Target, ribosome-binding factor A from Helicobacter: MNAHKERLESNLLELLQEALASLNDSELNSLSVTKVECSKGKHHAYVFVLSSDHKILSKLKKAEGLIRQFVLQASGWFKCPKLSFVSDNSLEKQLRLDAIFNEIAKGKDND

Starting design, a 91-residue minibinder: SEEVERKLREAAEEAERVLRRRGLSARIEARPSRLPGMYRIPLEVETPAGRVEGRLYVLPNKEVRQQGYLNPLIFKPIAREVSRIVRRALQ

Here is the predicted structure of the unmutated complex.
């Protein structure tokens, strides 16, 4: 379920954070990777980043080969999954929930 | 190297002192990273605007990078100050 997948995701997360920090591109080397979700076959991973800028995501896609190379070199792994970079909107959702909660607390209790 | 690691530990302690003088409770610890010659410096800071979390990375060429994970907009100016301390220590 389970322990193997979670270990891979955790290890890949840390390696990707370091790989991004190693890039020379200042728009990419300050990006935060918050989550990795691997497929069951472990051939593919979704990589969640704290940016909603589609230009940044496009740059990451173009840099995938370089990023995977860093992961292999740093890990010594035989393979690195193909990476799909997606926006992590959890901060935006959290801020929206806080705003809604604040309005409820100021207004009527039961609506 | 051991020399760089020692300098970074001293810089982390200095950064904690600098932030504490500004009323910010901080935990800052330098550790080797997975990539050879690279170091990571997790930052955990309590501020009046909330808890802030992120990391600095020190590259083999001694460049410093920053990544904010919790409250990244507040993290950025704090990370900039800690980065200055780190870079000075590595000179």
């Amino acid at each position: 379920m389970n322990a193997h997948k979670e270990r891979l995701e955790s290890n890949l997360l840390e390696l990707l954070q370091e790989a991004l920090a190693s890039l020379n591109d200042s728009e990419l080397n300050s990006l935060s990777v918050t989550k990795v979700e691997c497929s069951k076959g472990k051939h593919h991973a979704y990589v969640f980043v704290l940016s909603s800028d589609h230009k940044i995501l496009s740059k990451l896609k173009k840099a995938e080969g370089l990023i995977r190379q860093f992961v292999l070199q740093a890990s010594g792994w035989f393979k690195c999954p193909k990476l799909s970079f997606v926006s992590d909107n959890s901060l935006e959702k959290q801020l929206r929930l806080d705003a809604i909660f604040n309005e409820i607390a100021k207004g009527k209790d039961n609506d | 190297s051991e020399e760089v690691e020692r300098k970074l530990r001293e810089a982390a302690e200095e950064a904690e002192r600098v932030l504490r003088r500004r009323g910010l409770s901080a935990r800052i610890e330098a550790r080797p990273s997975r990539l050879p010659g690279m170091y990571r410096i997790p930052l955990e800071v309590e501020t009046p605007a909330g808890r802030v979390e992120g990391r600095l990375y020190v590259l083999p060429n001694k460049e410093v990078r920053q990544q904010g994970y919790l409250n990244p907009l507040i993290f950025k100016p704090i990370a900039r100050e800690v980065s200055r301390i780190v870079r000075r220590a590595l000179q």

The site centres on a target helix bearing N11, E14, L15, Q17, E18, A21 and S22, with the following loop (L23 to V33) and helical F70 and A74 nearby. The binder meets it with a loop and several strands. All structures and binding outcomes here are computed predictions, not measurements. Every swap is in the binder, and each mutant is compared with the baseline, the best design so far.

## Mutant 1

Loop residue M38 rests against the target's E18. What does a positive charge do here, in M38K?

Result: Predicted binding is far weaker, with no reliable pose. Lysine could in principle pair with E18, but the position may prefer methionine's nonpolar chain.

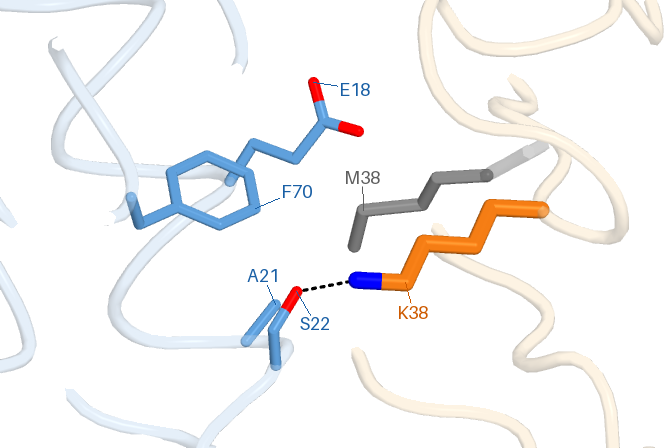
M38K near target E18, A21, S22 and F70; close-ups show old side chains gray, new ones orange and target residues blue. Here and below, any dashes link polar atoms that lie close in one sampled model; the text follows the consensus of the predictions, so the two can differ.

## Mutant 2

Strand residue R65 hydrogen-bonds to the target backbone at A21 and L23 and lies against A21 and N29. Can R65Y fill that role?

Result: The modelled interface deteriorates sharply, and the binder cannot be placed confidently. Tyrosine probably lacks the reach and multiple donors needed to engage both backbone groups.

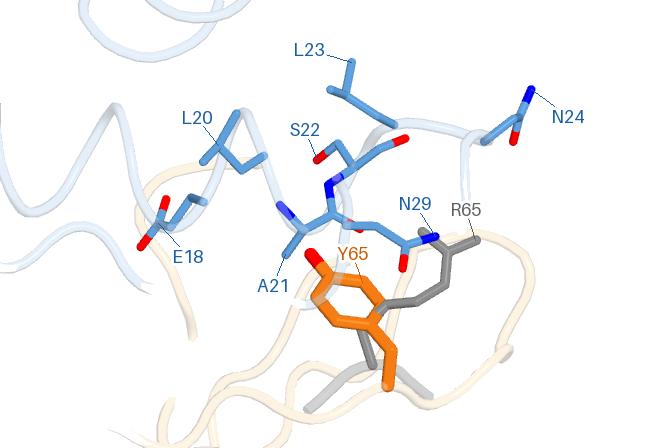
R65Y, overlaid on the earlier pose, near target A21, L23 and N29.

## Mutant 3

R40, on a strand, forms a salt bridge with the target's E14. What follows from R40V?

Result: The mutant is predicted to bind much worse. V40 makes no lasting contact, and binder R34 also loses its bridge to E14. Binder R31 and R55 pair with E14 instead, apparently without making up the loss.

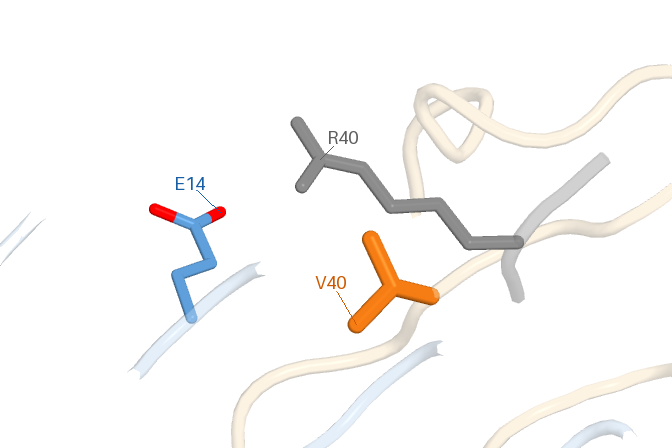
R40V beside target E14.

## Mutant 4

Loop residue R34 hydrogen-bonds to target N11, bridges to E14 and touches L15 and E18, while its backbone bonds to E18. How does nonpolar R34L fare?

Result: Predicted binding is weaker. Leucine lies against E14, L15 and E18 and keeps the backbone bond, and binder R55 picks up a bridge to E14. The missing N11 bond may account for the cost.

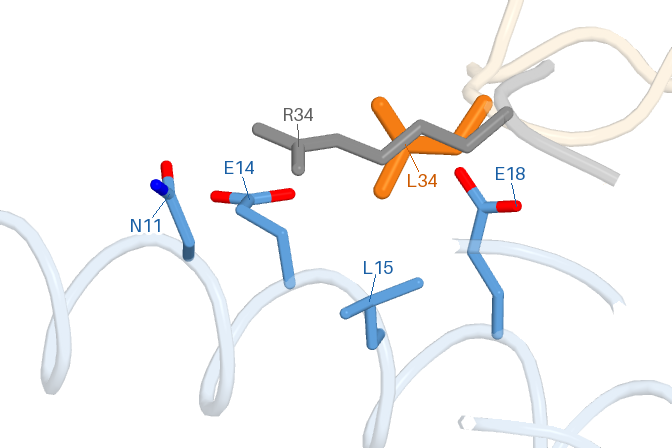
R34L among target N11, E14, L15 and E18.

## Mutant 5

Does an aromatic ring, M38Y, suit the spot where methionine meets target E18?

Result: The modelled interface deteriorates greatly, leaving no trustworthy pose. A broad, rigid ring may fit poorly where a slender chain can bend.

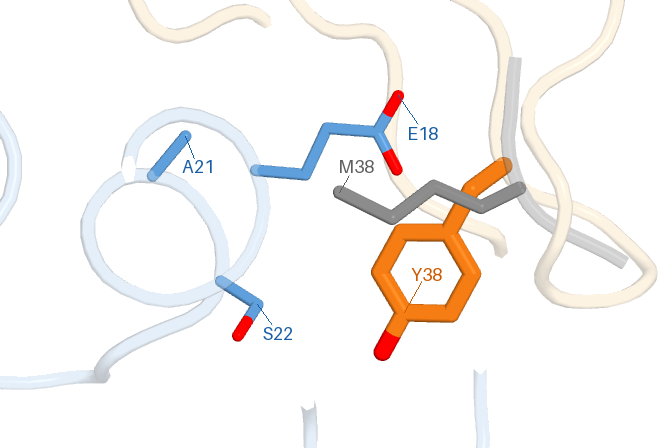
M38Y near target E18, A21 and S22.

## Mutant 6

What happens with R34Y, where arginine engages target N11, E14, L15 and E18?

Result: Predicted binding is essentially unchanged. Tyrosine keeps the N11 bond and the backbone bond to E18 and leans on E14 and L15, while binder R55 bridges to E14. Set beside leucine, this suggests that reaching N11 matters more than charge. The baseline keeps R34.

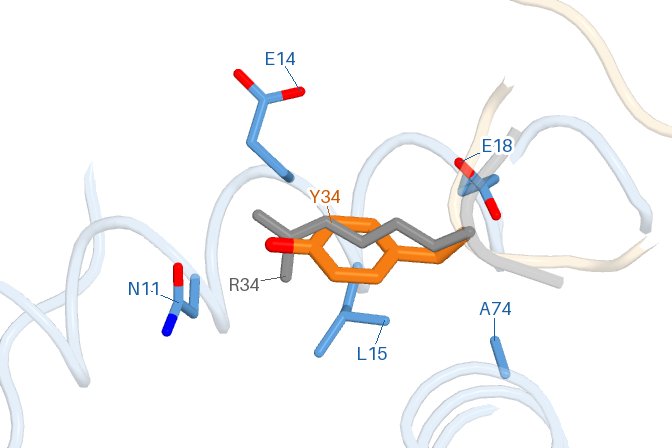
R34Y among target N11, E14, L15, E18 and A74.

## Mutant 7

R40D reverses the charge that pairs with target E14. How does the complex respond?

Result: It yields no dependable pose, and predicted binding is much weaker. Aspartate, like valine, cannot form the bridge, and it probably repels E14 too.

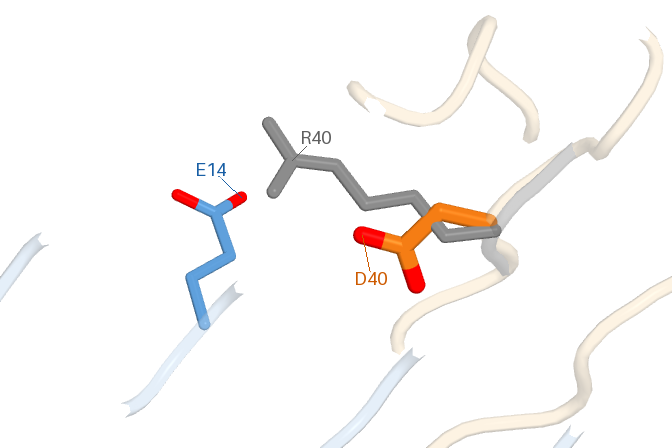
R40D, overlaid on the earlier pose, beside target E14.

## Mutant 8

Strand residue Q66 only grazes the target's N29 and S30. Does shortening it with Q66S matter?

Result: The modelled interface improves, and Q66S enters the baseline. Serine grazes the same two residues, so the contacts do not explain the gain.

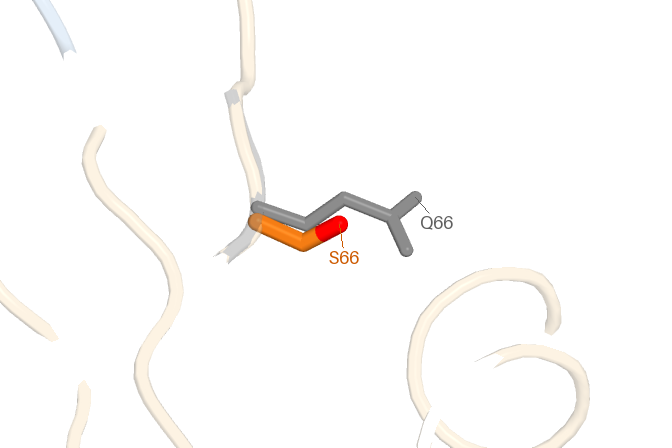
Q66S, with no target residue close enough to draw.

## Mutant 9

M38Q puts an amide of similar length where methionine touches target E18. What is the effect?

Result: This mutant is predicted to bind worse, although glutamine keeps that contact and adds hydrogen bonds to E18 and S22. Those may not repay the cost of stripping water from an amide. With lysine and tyrosine, this points to a preference for a flexible, nonpolar chain.

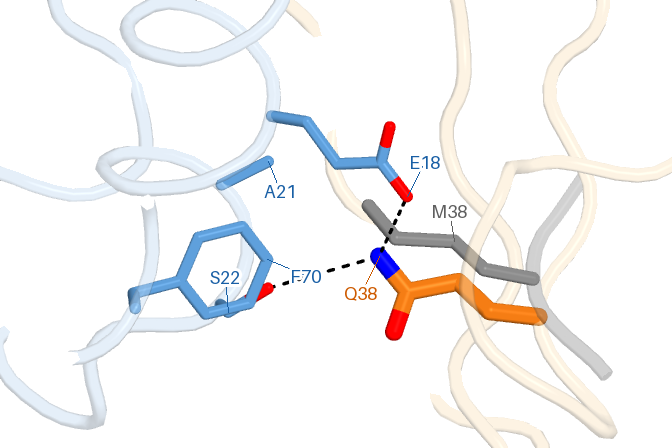
M38Q near target E18, A21, S22 and F70.

## Mutant 10

The ring of strand residue Y57 covers the target's E18 and A21. Is the smaller Y57V enough?

Result: Predicted binding is far weaker. Valine reaches only A21, and binder Q67 trades its packing on target L31 for Q17. The ring's breadth seems necessary to cover this face of the helix.

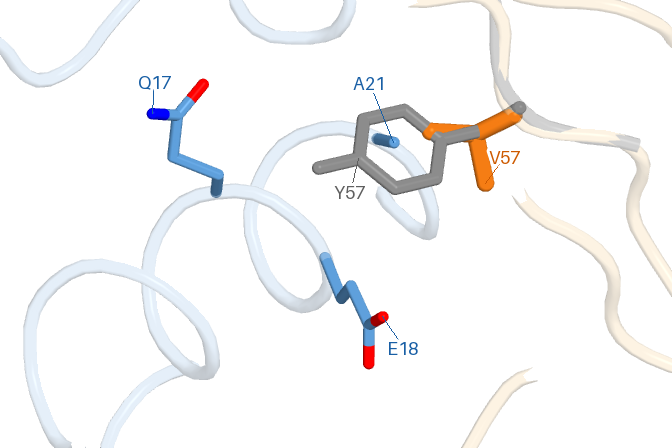
Y57V facing target Q17, E18 and A21.

## Mutant 11

Strand residue Y69 sits against target Q17 and S32. What comes of removing its hydroxyl with Y69F?

Result: The mutant is predicted to bind better, so Y69F joins Q66S in the baseline. Phenylalanine touches the same residues. The hydroxyl had no target bonding partner, so dropping it may make the ring easier to bury.

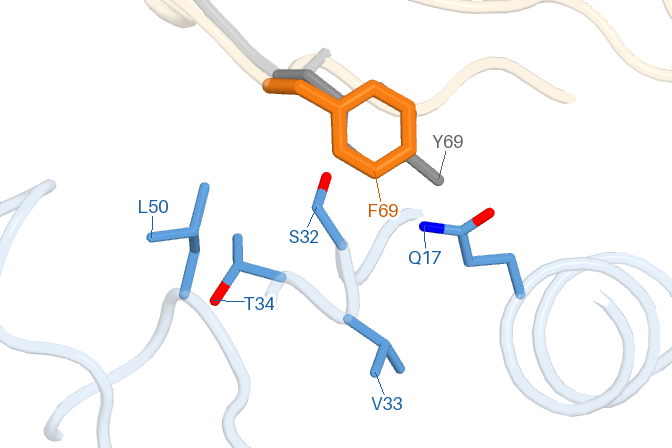
Y69F near target Q17, S32, V33, T34 and L50.

## Mutant 12

R34 bonds to target N11, E14 and E18. Strand residue Q67 hydrogen-bonds to the target backbone at Q17 and L31 and touches S30 and L31. What does R34E+Q67V do?

Result: The modelled interface deteriorates severely. E34 only brushes L15 and E18, V67 lies against Q17, S30 and S32, and binder R55 shifts from Q17 to E14. Both positions lose their hydrogen bonds, and an acid now sits near two target glutamates, so either swap could be responsible.

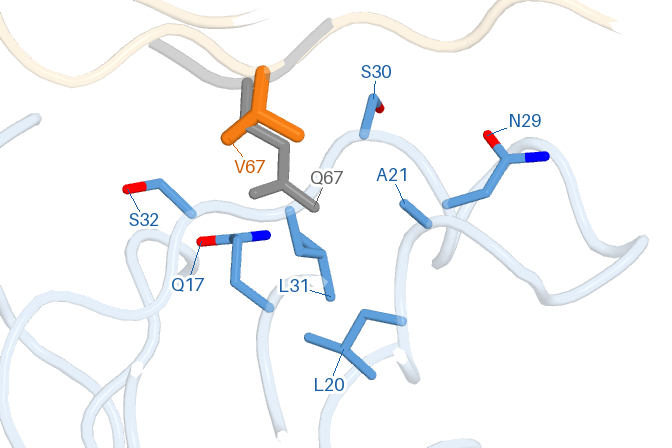
Q67V near target Q17, S30, L31 and S32.

## Mutant 13

Strand residue R55 hydrogen-bonds to target Q17, and Q67 to the backbone of Q17 and L31. Can the shorter polar pair R55T+Q67N stand in?

Result: Predicted binding is much weaker, with no credible pose. Asparagine keeps the amide but may fall short of the backbone, though its effect cannot be separated from threonine's.

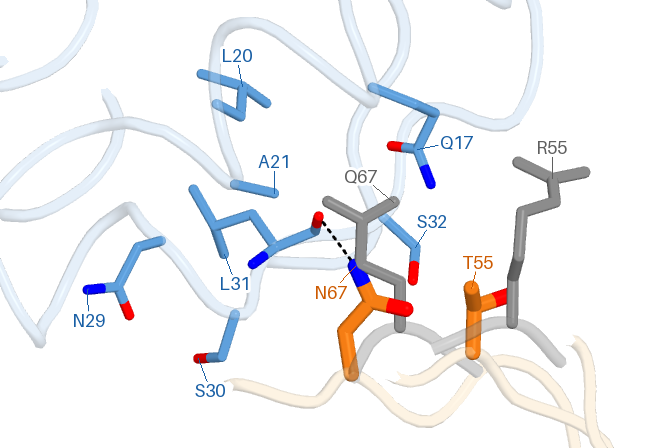
R55T+Q67N near target Q17, A21, S30, L31 and S32.

## Mutant 14

In this baseline Y57 contacts target Q17, E18 and A21, while F69 contacts Q17 and S32. What happens without either ring, in Y57G+F69M?

Result: The design is predicted to bind far worse, and its placement is uncertain. Glycine removes a broad contact and may loosen the strand; methionine's share is unknown.

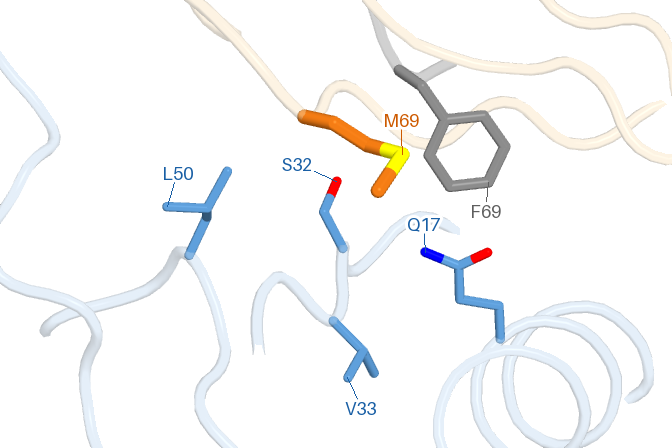
F69M near target Q17, S32, V33 and L50.

## Mutant 15

What about Y57A alone, leaving a methyl group where the ring meets target Q17, E18 and A21?

Result: The modelled interface deteriorates heavily, and no convincing pose emerges. As with valine, too little side chain probably remains. Losing this ring could by itself explain the previous mutant.

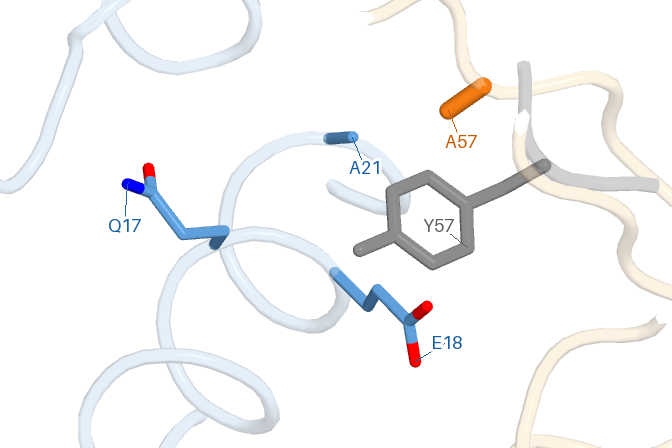
Y57A facing target Q17, E18 and A21.

## Mutant 16

Histidine can also donate hydrogen bonds. Can R65H take over arginine's bonds to the target backbone at A21 and L23?

Result: Predicted binding is weaker. Histidine keeps the A21 bond and the N29 contact but misses L23, and binder R34 loses its backbone bond to target E18. Arginine's long, forked side chain seems better suited than either ring tried.

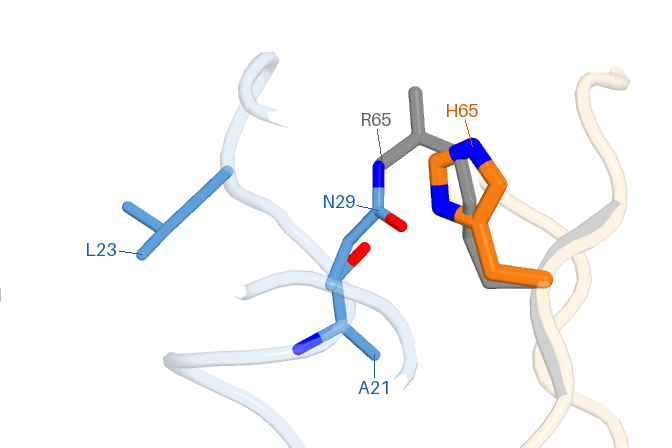
R65H near target A21, L23 and N29, with the old binder overlaid on the new pose.

## Mutant 17

In the binder's loop, L35 now touches target F70, and P36 has no persistent partner. Where does L35F+P36T lead?

Result: The modelled interface improves, and both swaps enter the baseline. F35 lies against target N11, E14 and L15, while T36 hydrogen-bonds to E18 and takes over the F70 contact. Binder M38 gains A21 and S22, though R34 gives up L15 and its backbone bond to E18. The loop appears to settle more fully onto the helix, but neither swap can be credited alone.

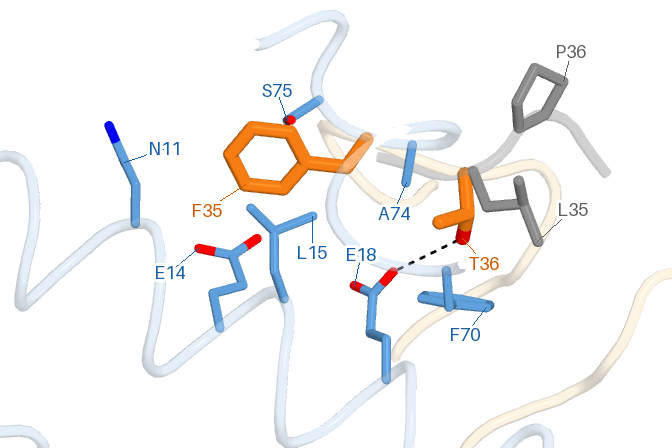
L35F+P36T near target N11, E14, L15, E18 and F70, with the old binder overlaid on the new pose.

## Mutant 18

F35 rests on target N11, E14 and L15, and R55 bonds to Q17. How does F35Y+R55Q compare?

Result: Predicted binding stays about the same, and the baseline stands. Y35 keeps the packing and adds a bond to N11. Q55 hardly reaches Q17, which binder R40 now bonds instead. The swaps may each be neutral or may offset one another.

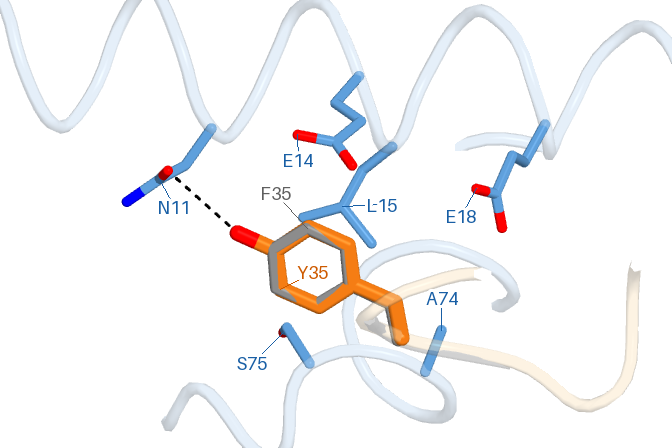
F35Y near target N11, E14, L15 and E18.

## Mutant 19

What does R55Y alone do, replacing the arginine that bonds to target Q17?

Result: The modelled interface holds roughly level, and the baseline keeps R55. Tyrosine makes no stable target contact, but binder R40 again bonds to Q17, which may explain the tolerance.

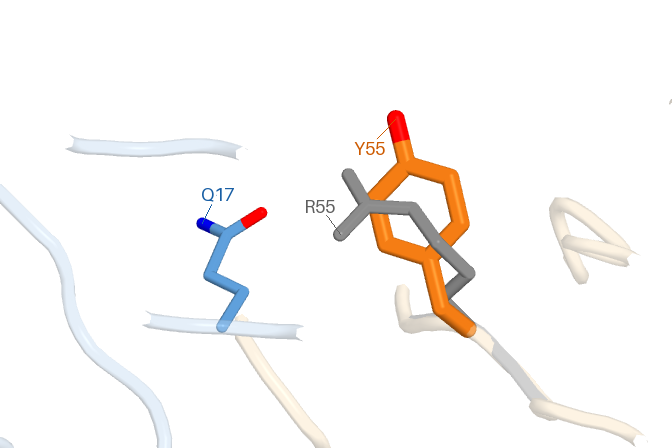
R55Y beside target Q17.

## What the target wants

The best design carries L35F+P36T+Q66S+Y69F. It is predicted to bind far better than the start, with a confidently modelled interface.

Final sequence: SEEVERKLREAAEEAERVLRRRGLSARIEARPSRFTGMYRIPLEVETPAGRVEGRLYVLPNKEVRSQGFLNPLIFKPIAREVSRIVRRALQ

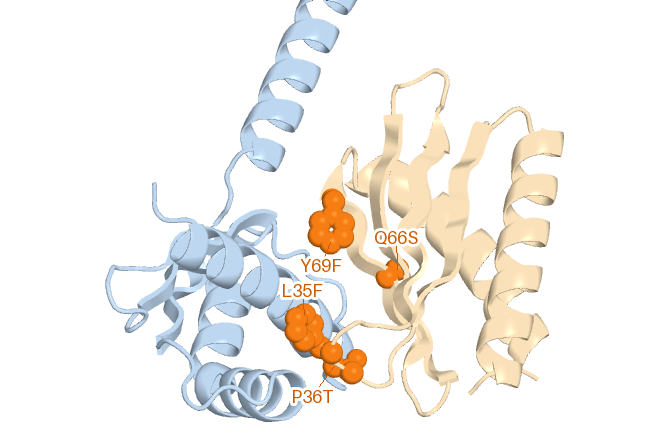
The final complex, target pale blue and binder pale orange, with side chains that differ from the start as orange spheres.

Along the target helix, the predictions favor arginine at binder position 40, bridging E14 and E18, a broad ring at 57 over E18 and A21, and flexible, nonpolar methionine at 38. Position 34 suits a long side chain that can bond to N11, either arginine or tyrosine. Beside it, F35 and T36 are favored as a pair, supplying packing and a bond to E18.

Toward the target's loop, they favor R65 bonding to exposed backbone, phenylalanine over tyrosine at 69 and, for unclear reasons, serine at 66. Q67 also bonds to backbone and seems worth keeping, though it was never changed alone. Position 55 looks more permissive.

They argue against acids facing E14 and E18, small residues at 40 or 57, rings at 65, and charged, polar or aromatic replacements at 38.